The target is the bacterial addiction module toxin RelE.

Target sequence: MKRMQTVAETPTFARQVEKLLDEESKQELIEFLAENPLAGDEIPETGGVRKLRFAVPGRGKRGGARVIYYYLDDEIPLYALLIYPKNAKTDLTSDEKKAVRKLVRQLKEERKARK

Starting nanobody, numbered sequentially along the chain: QVQLVESGGGSVQAGGSLRLSCAASGNISSLYGMGWFRQAPGKEREGVAALSFITGRTYYADSVKGRFTVSLDNAKNTVYLQMNSLKPEDTALYYCAATGWYFRSLRRIEDAFDYWGQGTQVTVSA

In silico complex, binder last:
């Protein structure tokens, strides 16, 4: 019996992933996250945001993608937040960290309001 | 900060067998997988076999499927490539490689492998 976490995409992630991955690679990524929500490394000071290194087949500058996602528990979806190519940057910018922390706070408040 | 040391290469007649070993040391907890690539003279390096530490899945090039087996000894941090029914076209320099990136295919994935051994020669005589 496989554990399959529900995966939700932010509008930002949805736009970014269309530019970087074909349909098959995107499906593989979503399935991987659903099966392995804890695989990514936690990003310090973000309240549960994780970074996954996902290899993308092919030569040259697009050897892989970094996926930023939030996973708290099984009561809310795993949120795919950002995706960017291996060669773009190693870490989130200060603005991106700020936006991600704001979103995480909103998701935690929504979870507390349930039930 | 990962070091890879291959061994087990050599010369063998067609139909024979060899077993390659790759011992990993250093910051091995950061690895998502290990595998084997090979390069024959005048040709591009190609993926041969690999094992994902995340999923436990093994991957093989079509040309070696059914003849080669990749396996891991966790206690020794060593990956093996058992090569059976060897053919002259298997002659190549074989490299152990390791990656901190999740992969689901051997095709055109070499750029994801950041750590490489020195290579060990395998020669198969007709």
């Amino acid at each position: 019996m496989k554990r399959m976490q529900t995966v939700a995409e932010t509008p930002t992630f949805a736009r970014q992933v269309e530019k970087l991955l074909d349909e098959e690679s995107k499906q593989e990524l979503i399935e991987f996250l659903a099966e392995n929500p804890l695989a990514g490394d936690e990003i310090p000071e973000t309240g549960g945001v994780r970074k996954l290194r996902f290899a993308v087949p092919g030569r040259g500058k697009r050897g892989g993608a970094r996926v930023i996602y939030y996973y708290l528990d099984d009561e809310i979806p795993l949120y795919a937040l950002l995706i960017y190519p291996k060669n773009a940057k190693t870490d989130l910018t200060s603005d991106e960290k700020k936006a991600v922390r704001k979103l995480v706070r909103q998701l935690k408040e929504e979870r507390k309001a349930r039930k | 900060q990962v070091q890879l040391v291959e061994s087990g290469g050599g010369s063998v007649q067609a139909g024979g067998s060899l077993r390659l070993s790759c011992a990993a040391s250093g910051n091995i907890s950061s690895l998502y997988g290990m595998g084997w690539f090979r390069q024959a003279p005048g040709k591009e390096r190609e993926g041969v076999a690999a094992l994902s530490f995340i999923t436990g899945r093994t991957y093989y090039a079509d040309s070696v499927k059914g003849r080669f087996t990749v396996s891991l000894d966790n206690a020794k941090n060593t990956v093996y490539l058992q090569m059976n029914s060897l053919k002259p076209e298997d002659t190549a320099l074989y490299y152990c490689a390791a990656t901190g990136w999740y992969f689901r295919s051997l095709r055109r994935i070499e750029d994801a492998f950041d750590y490489w051994g020195q290579g060990t020669q395998v020669t198969v005589s007709a």

All structures here are computed models, and all binding outcomes are predictions drawn from them, not measurements.

Round 1. Is the effect of R108I on affinity enhancing, neutral or detrimental?

Result: Strongly detrimental, by prediction. Arg108, in the binder's CDR3 loop, rests against target Gly58 and shares a backbone hydrogen bond with it. With isoleucine, the model cannot place the binder reliably, so the contacts offer no firm explanation. The starting design remains the running best.

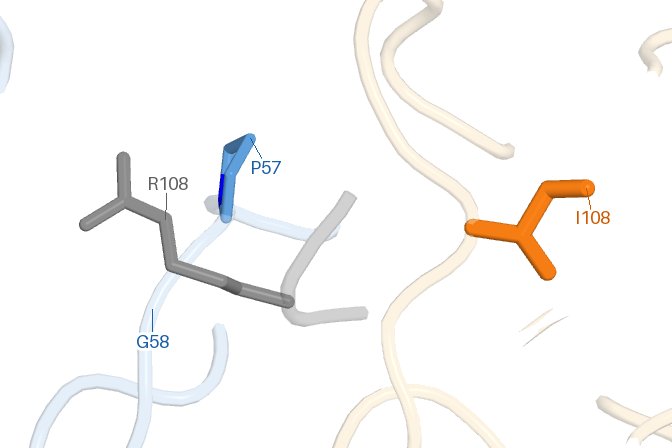
R108I laid onto the earlier pose, with the old side chain gray, the new one orange, and target Pro57 and Gly58 blue. Here and below, any dashes link polar atoms that lie close in one sampled model; the discussion ignores those that don't recur across predictions.

Round 2. After R107K, how well does this binder bind?

Result: About as well as before, the model suggests. Arg107 in CDR3 only grazes target Pro57, and lysine does the same while preserving the positive charge. Arg107 stays.

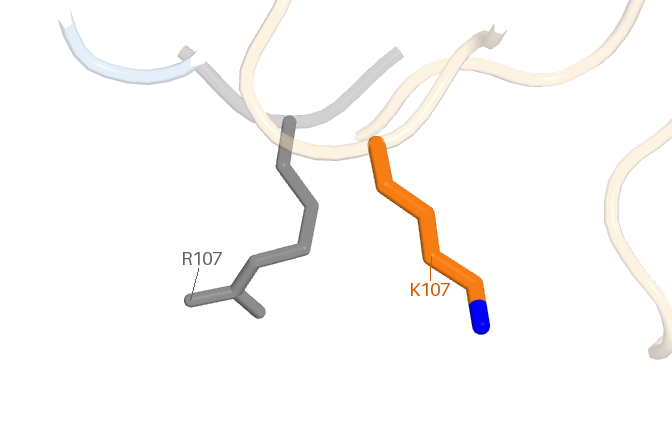
R107K, with no target residue near enough to draw.

Round 3. Does R104N weaken or strengthen binding?

Result: It weakens predicted binding. Arg104 in CDR3 lies against target Glu28 and forms a salt bridge with it. Asparagine is shorter and uncharged, so losing that pairing is a likely cause, although the variant's position on the target is uncertain. Arg104 is retained.

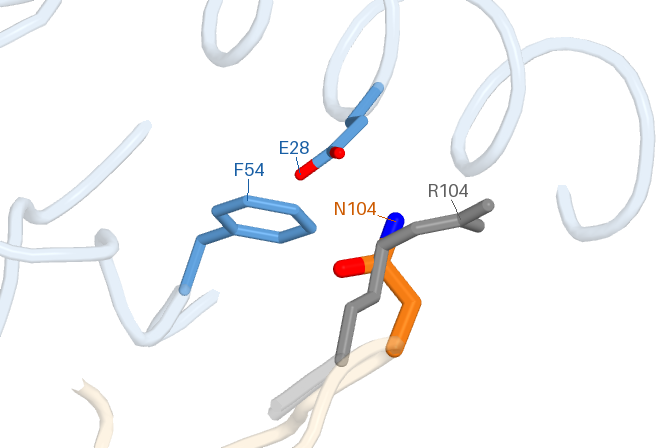
R104N beside target Glu28 and Phe54.

Round 4. Would the R108S variant bind less well than the running best?

Result: Yes, it is expected to bind less well, and it is dropped. Serine gives no dependable binding geometry to compare with arginine's contact at target Gly58. Since both a small polar residue and a branched hydrophobic one fall short, arginine's length or charge may matter.

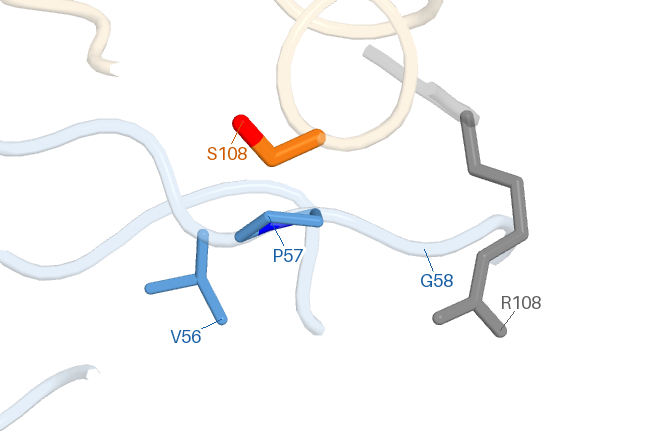
R108S laid onto the earlier pose, with target Val56, Pro57 and Gly58.

Round 5. How does the I54T variant compare with the running best?

Result: It is predicted to outperform it. Ile54 in CDR2 only brushes target Phe32, and threonine makes no lasting contact, but the interface shifts elsewhere. Binder Arg104 now meets target Glu31, binder Ser105 hydrogen-bonds to target Glu28, and binder Arg107 forms a salt bridge with target Asp22.

In exchange, the binder gives up Arg108's backbone bond to target Gly58, Ile109's contact with target Pro57 and Asp114's salt bridge to target Lys86. The smaller, more polar residue may let CDR3 settle better against the target's acidic patch. I54T is carried forward.

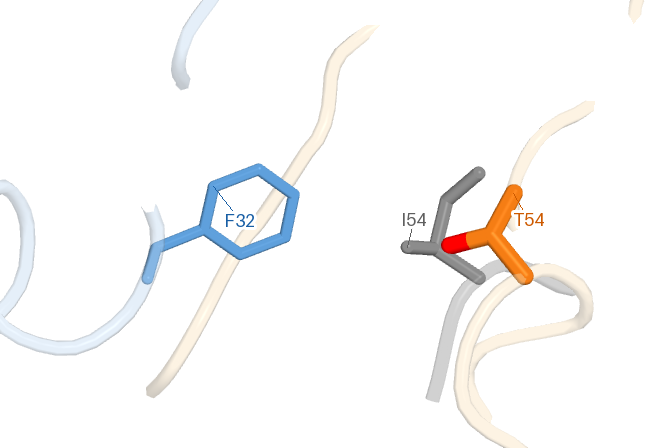
I54T beside target Phe32.

Round 6. What's the binding verdict on Y102F?

Result: Indifferent, with no real change predicted. Tyr102 in CDR3 nestles among target Phe32, Ala39, Leu52 and Phe54, while its backbone pairs with those of target Arg53 and Ala55. Phenylalanine keeps all this and loses only the hydroxyl's hydrogen bond to the Ala39 backbone, which suggests that this bond adds little. Tyr102 stays.

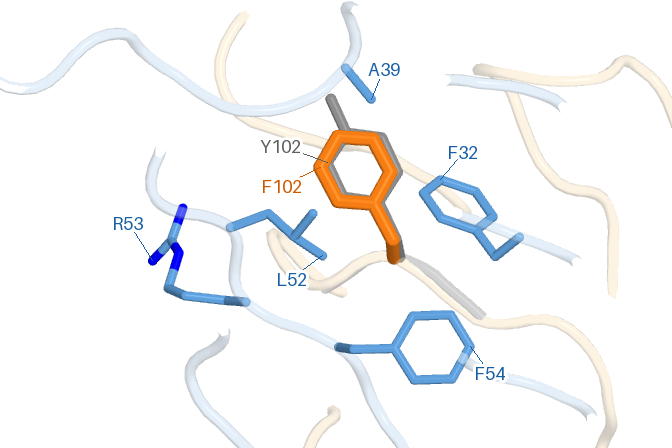
Y102F among target Phe32, Ala39, Leu52, Arg53 and Phe54.

Round 7. How would you classify R108M: enhancing, neutral or detrimental?

Result: Detrimental, with a large predicted loss. In the running best, binder Arg108 leans on target Pro57; with methionine, no convincing arrangement emerges. Methionine is long and flexible, so reach alone seems insufficient. Arginine's charged tip may be what all the replacements lack, although no salt bridge is seen to explain this. Arg108 remains.

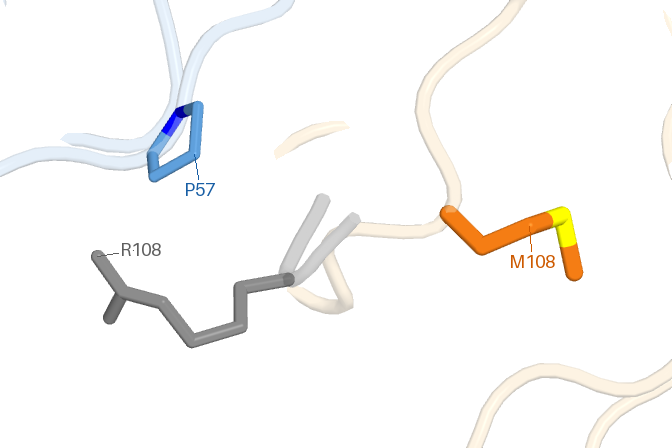
R108M laid onto the earlier pose, beside target Pro57.

Round 8. How well does the binder bind after Y102I?

Result: Less well than before, by prediction, so tyrosine is kept. Isoleucine preserves the backbone pairing and still touches target Phe32, Leu52 and Phe54, but no longer reaches Ala39. Binder Ile109 regains target Pro57, while binder Arg104 loses its packing against target Glu28 and Glu31, and binder Ser105 its bond to Glu28. A branched side chain probably fills this site less well than a flat ring.

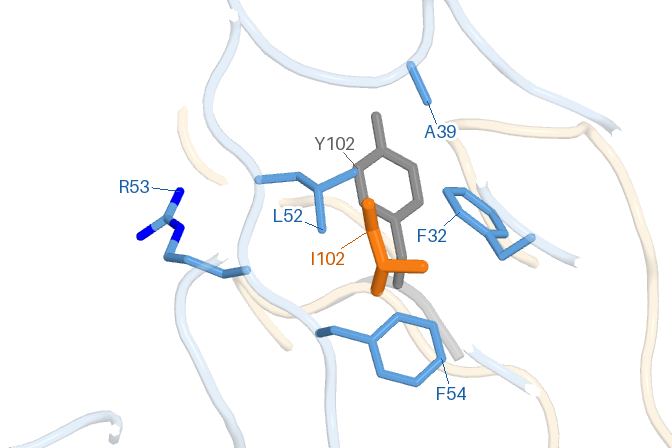
Y102I among target Phe32, Ala39, Leu52, Arg53 and Phe54.

Round 9. Does A112F weaken or strengthen binding?

Result: It strengthens modeled binding. Ala112 in CDR3 touches only target Ala55, whereas phenylalanine also reaches Val56, Gly63, Gly64 and Lys86. The ring probably covers surface that a methyl group leaves exposed, helped by glycines that allow a close approach. Binder Trp101 and Arg107 also gain contact with target Ala55 and Pro57, respectively, while binder Ile109 leaves target Val56. A112F joins the running best.

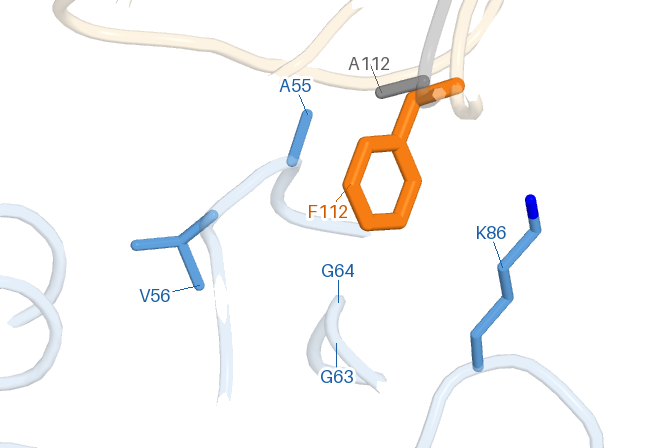
A112F with target Ala55, Val56, Gly63, Gly64 and Lys86.

Round 10. Would the I28T variant bind less well than the running best?

Result: No, it is predicted to bind about as well. Neither isoleucine nor threonine at this CDR1 position holds a contact with the target, which probably explains the tolerance. The substitution is not adopted.

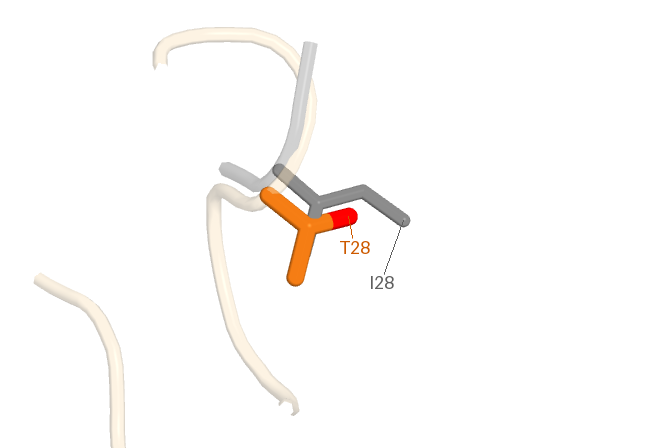
I28T, with no target residue close enough to show.

Round 11. How does T55G measure up against the running best?

Result: It comes out ahead in the prediction. Thr55 in CDR2 skims target Asn36, and glycine has no persistent contact of its own. However, neighboring Thr54 now settles against target Phe32 and Asn36. Removing the side chain may give the loop the room or flexibility to fit more closely. T55G is carried forward.

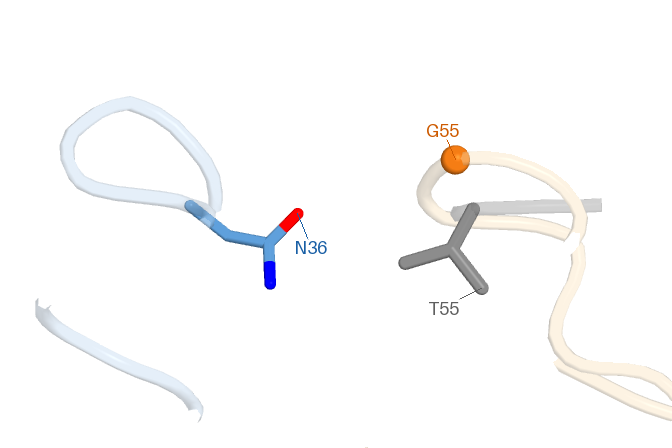
T55G beside target Asn36.

Round 12. What's the verdict on Y102R?

Result: Unfavorable, with weaker predicted binding. Arginine keeps tyrosine's hydrogen bonds, including the one to target Ala39, and still meets target Phe32 and Leu52. It loses the packing against Ala39 and Phe54, and binder Phe112 parts from target Lys86. A flexible, charged side chain seems poorly suited to this largely hydrophobic site. The running best is unchanged.

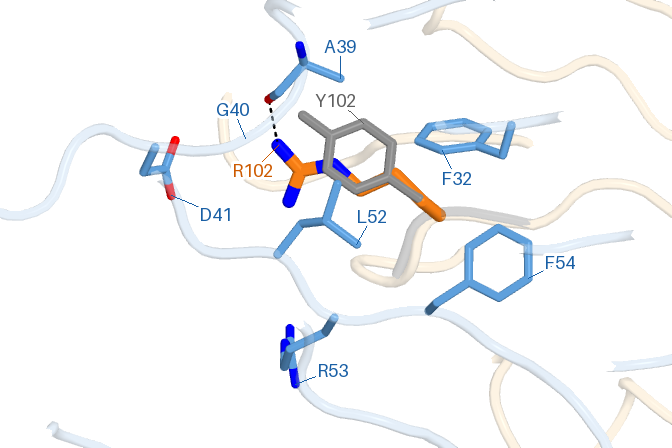
Y102R with target Phe32, Ala39, Gly40, Asp41, Leu52, Arg53 and Phe54.

Round 13. Is F103Y enhancing, neutral or detrimental for affinity?

Result: Detrimental in the model, so Phe103 stays. Either ring at this CDR3 position makes only glancing contact with target Phe32, Phe54 and Ala55. With tyrosine, though, binder Tyr102 and Arg104 both lose touch with target Phe54, while binder Ile109 picks up target Val56. The added hydroxyl may nudge the loop out of its better fit.

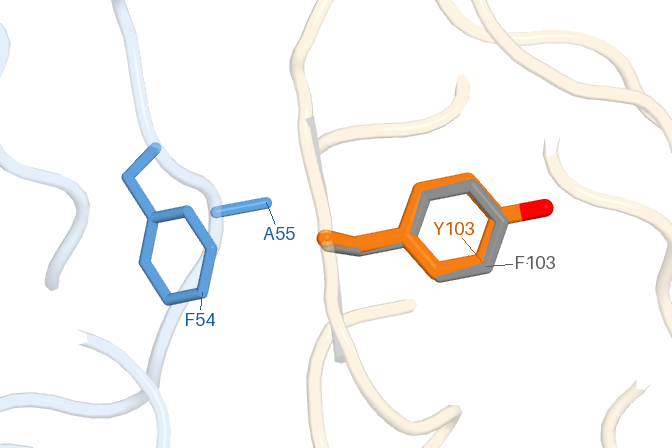
F103Y beside target Phe54 and Ala55.

Round 14. After Y102T, how well does this binder bind?

Result: Far less well, by prediction. Threonine keeps the backbone pairing and adds a hydrogen bond to the backbone of target Arg53, but of tyrosine's packing partners only target Phe32 remains, and the bond to Ala39 is gone. Binder Gly100 also loses its bond to target Arg53, and binder Phe112 its contact with target Lys86. So small a residue probably leaves the hydrophobic site underfilled. Tyr102 is retained.

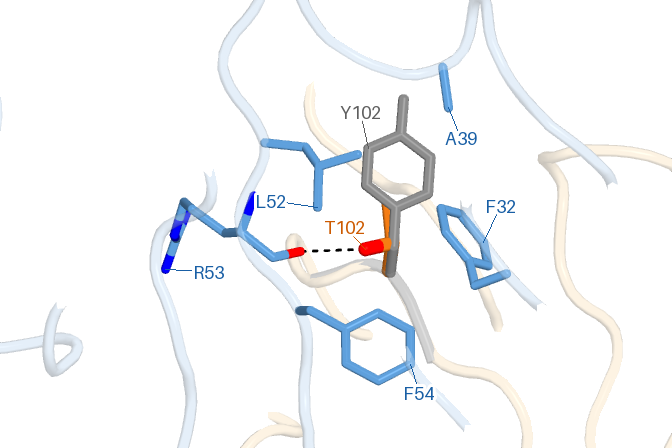
Y102T among target Phe32, Ala39, Leu52, Arg53 and Phe54.

Round 15. Does R104K weaken or strengthen binding?

Result: Neither; predicted binding holds steady. Binder Arg104 now stretches across target Glu28, Glu31, Phe32 and Phe54, forming salt bridges with Glu31 and Glu35. Lysine keeps the packing and the Glu35 bridge, though not the Glu31 bridge. Together with the asparagine result, this suggests that a long, positive side chain is what counts. Arg104 stays.

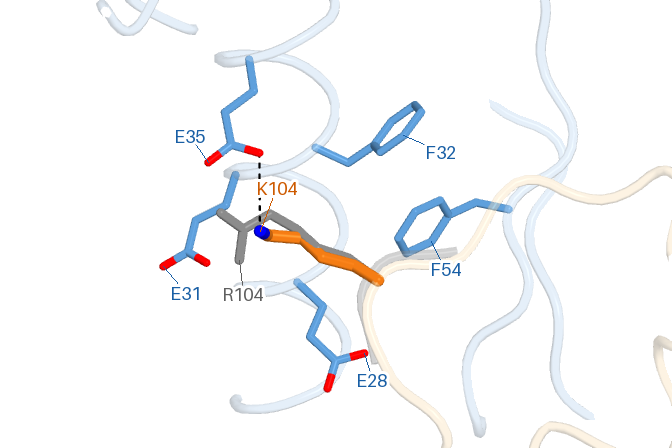
R104K with target Glu28, Glu31, Phe32, Glu35 and Phe54.

Round 16. Would the T54W variant bind less well than the running best?

Result: Yes, weaker binding is expected, and threonine is kept. Binder Thr54 sits against target Phe32 and Asn36. Tryptophan leaves Phe32, spreads over target Asn36, Leu38 and Ala39, and hydrogen-bonds to Asn36, while the backbone of binder Asp111 gains a bond to target Lys86. These added contacts do not explain the decline, but since isoleucine also trails threonine, the position may favor a small residue.

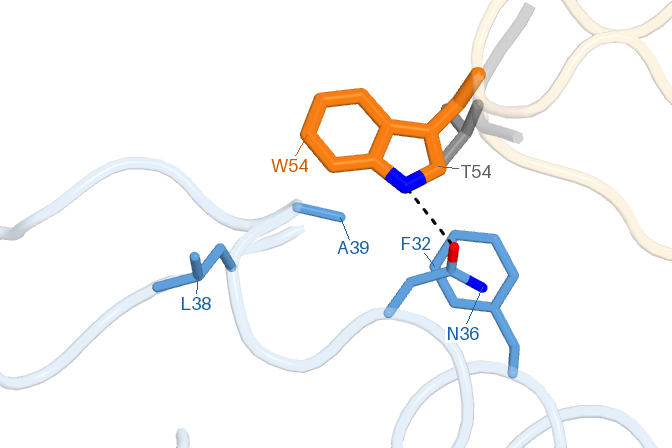
T54W with target Phe32, Asn36, Leu38 and Ala39.

The best design overall is I54T/T55G/A112F. It is predicted to bind far better than the starting nanobody, and its interface is modeled with confidence.

Final sequence: QVQLVESGGGSVQAGGSLRLSCAASGNISSLYGMGWFRQAPGKEREGVAALSFTGGRTYYADSVKGRFTVSLDNAKNTVYLQMNSLKPEDTALYYCAATGWYFRSLRRIEDFFDYWGQGTQVTVSA

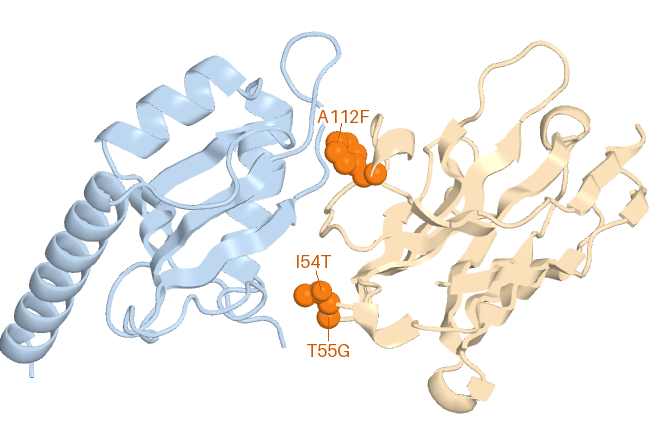
The final complex, with the target pale blue, the binder pale orange and the side chains changed by I54T/T55G/A112F as orange spheres.

Against RelE, the predictions favor an interface carried by CDR3. Binder position 102 wants an aromatic ring, tyrosine or phenylalanine, set among target Phe32, Ala39, Leu52 and Phe54, with its backbone paired to target Arg53 and Ala55. Phenylalanine is preferred over alanine at binder position 112, where it joins the untested Trp101 in covering target Ala55, Gly64 and Lys86.

The target's acidic helix appears to suit long, positive side chains: arginine or lysine at binder position 104, supported in the final model by binder Arg107, which pairs with target Glu24 and Glu28. Binder position 108, beside target Pro57, favors arginine over every replacement tried. In CDR2, the small Thr54 and Gly55 do best.

The predictions argue against isoleucine, arginine or threonine at binder position 102, an added hydroxyl at 103, uncharged replacements at 104 or 108, and bulk at 54, even when that bulk brings more contacts.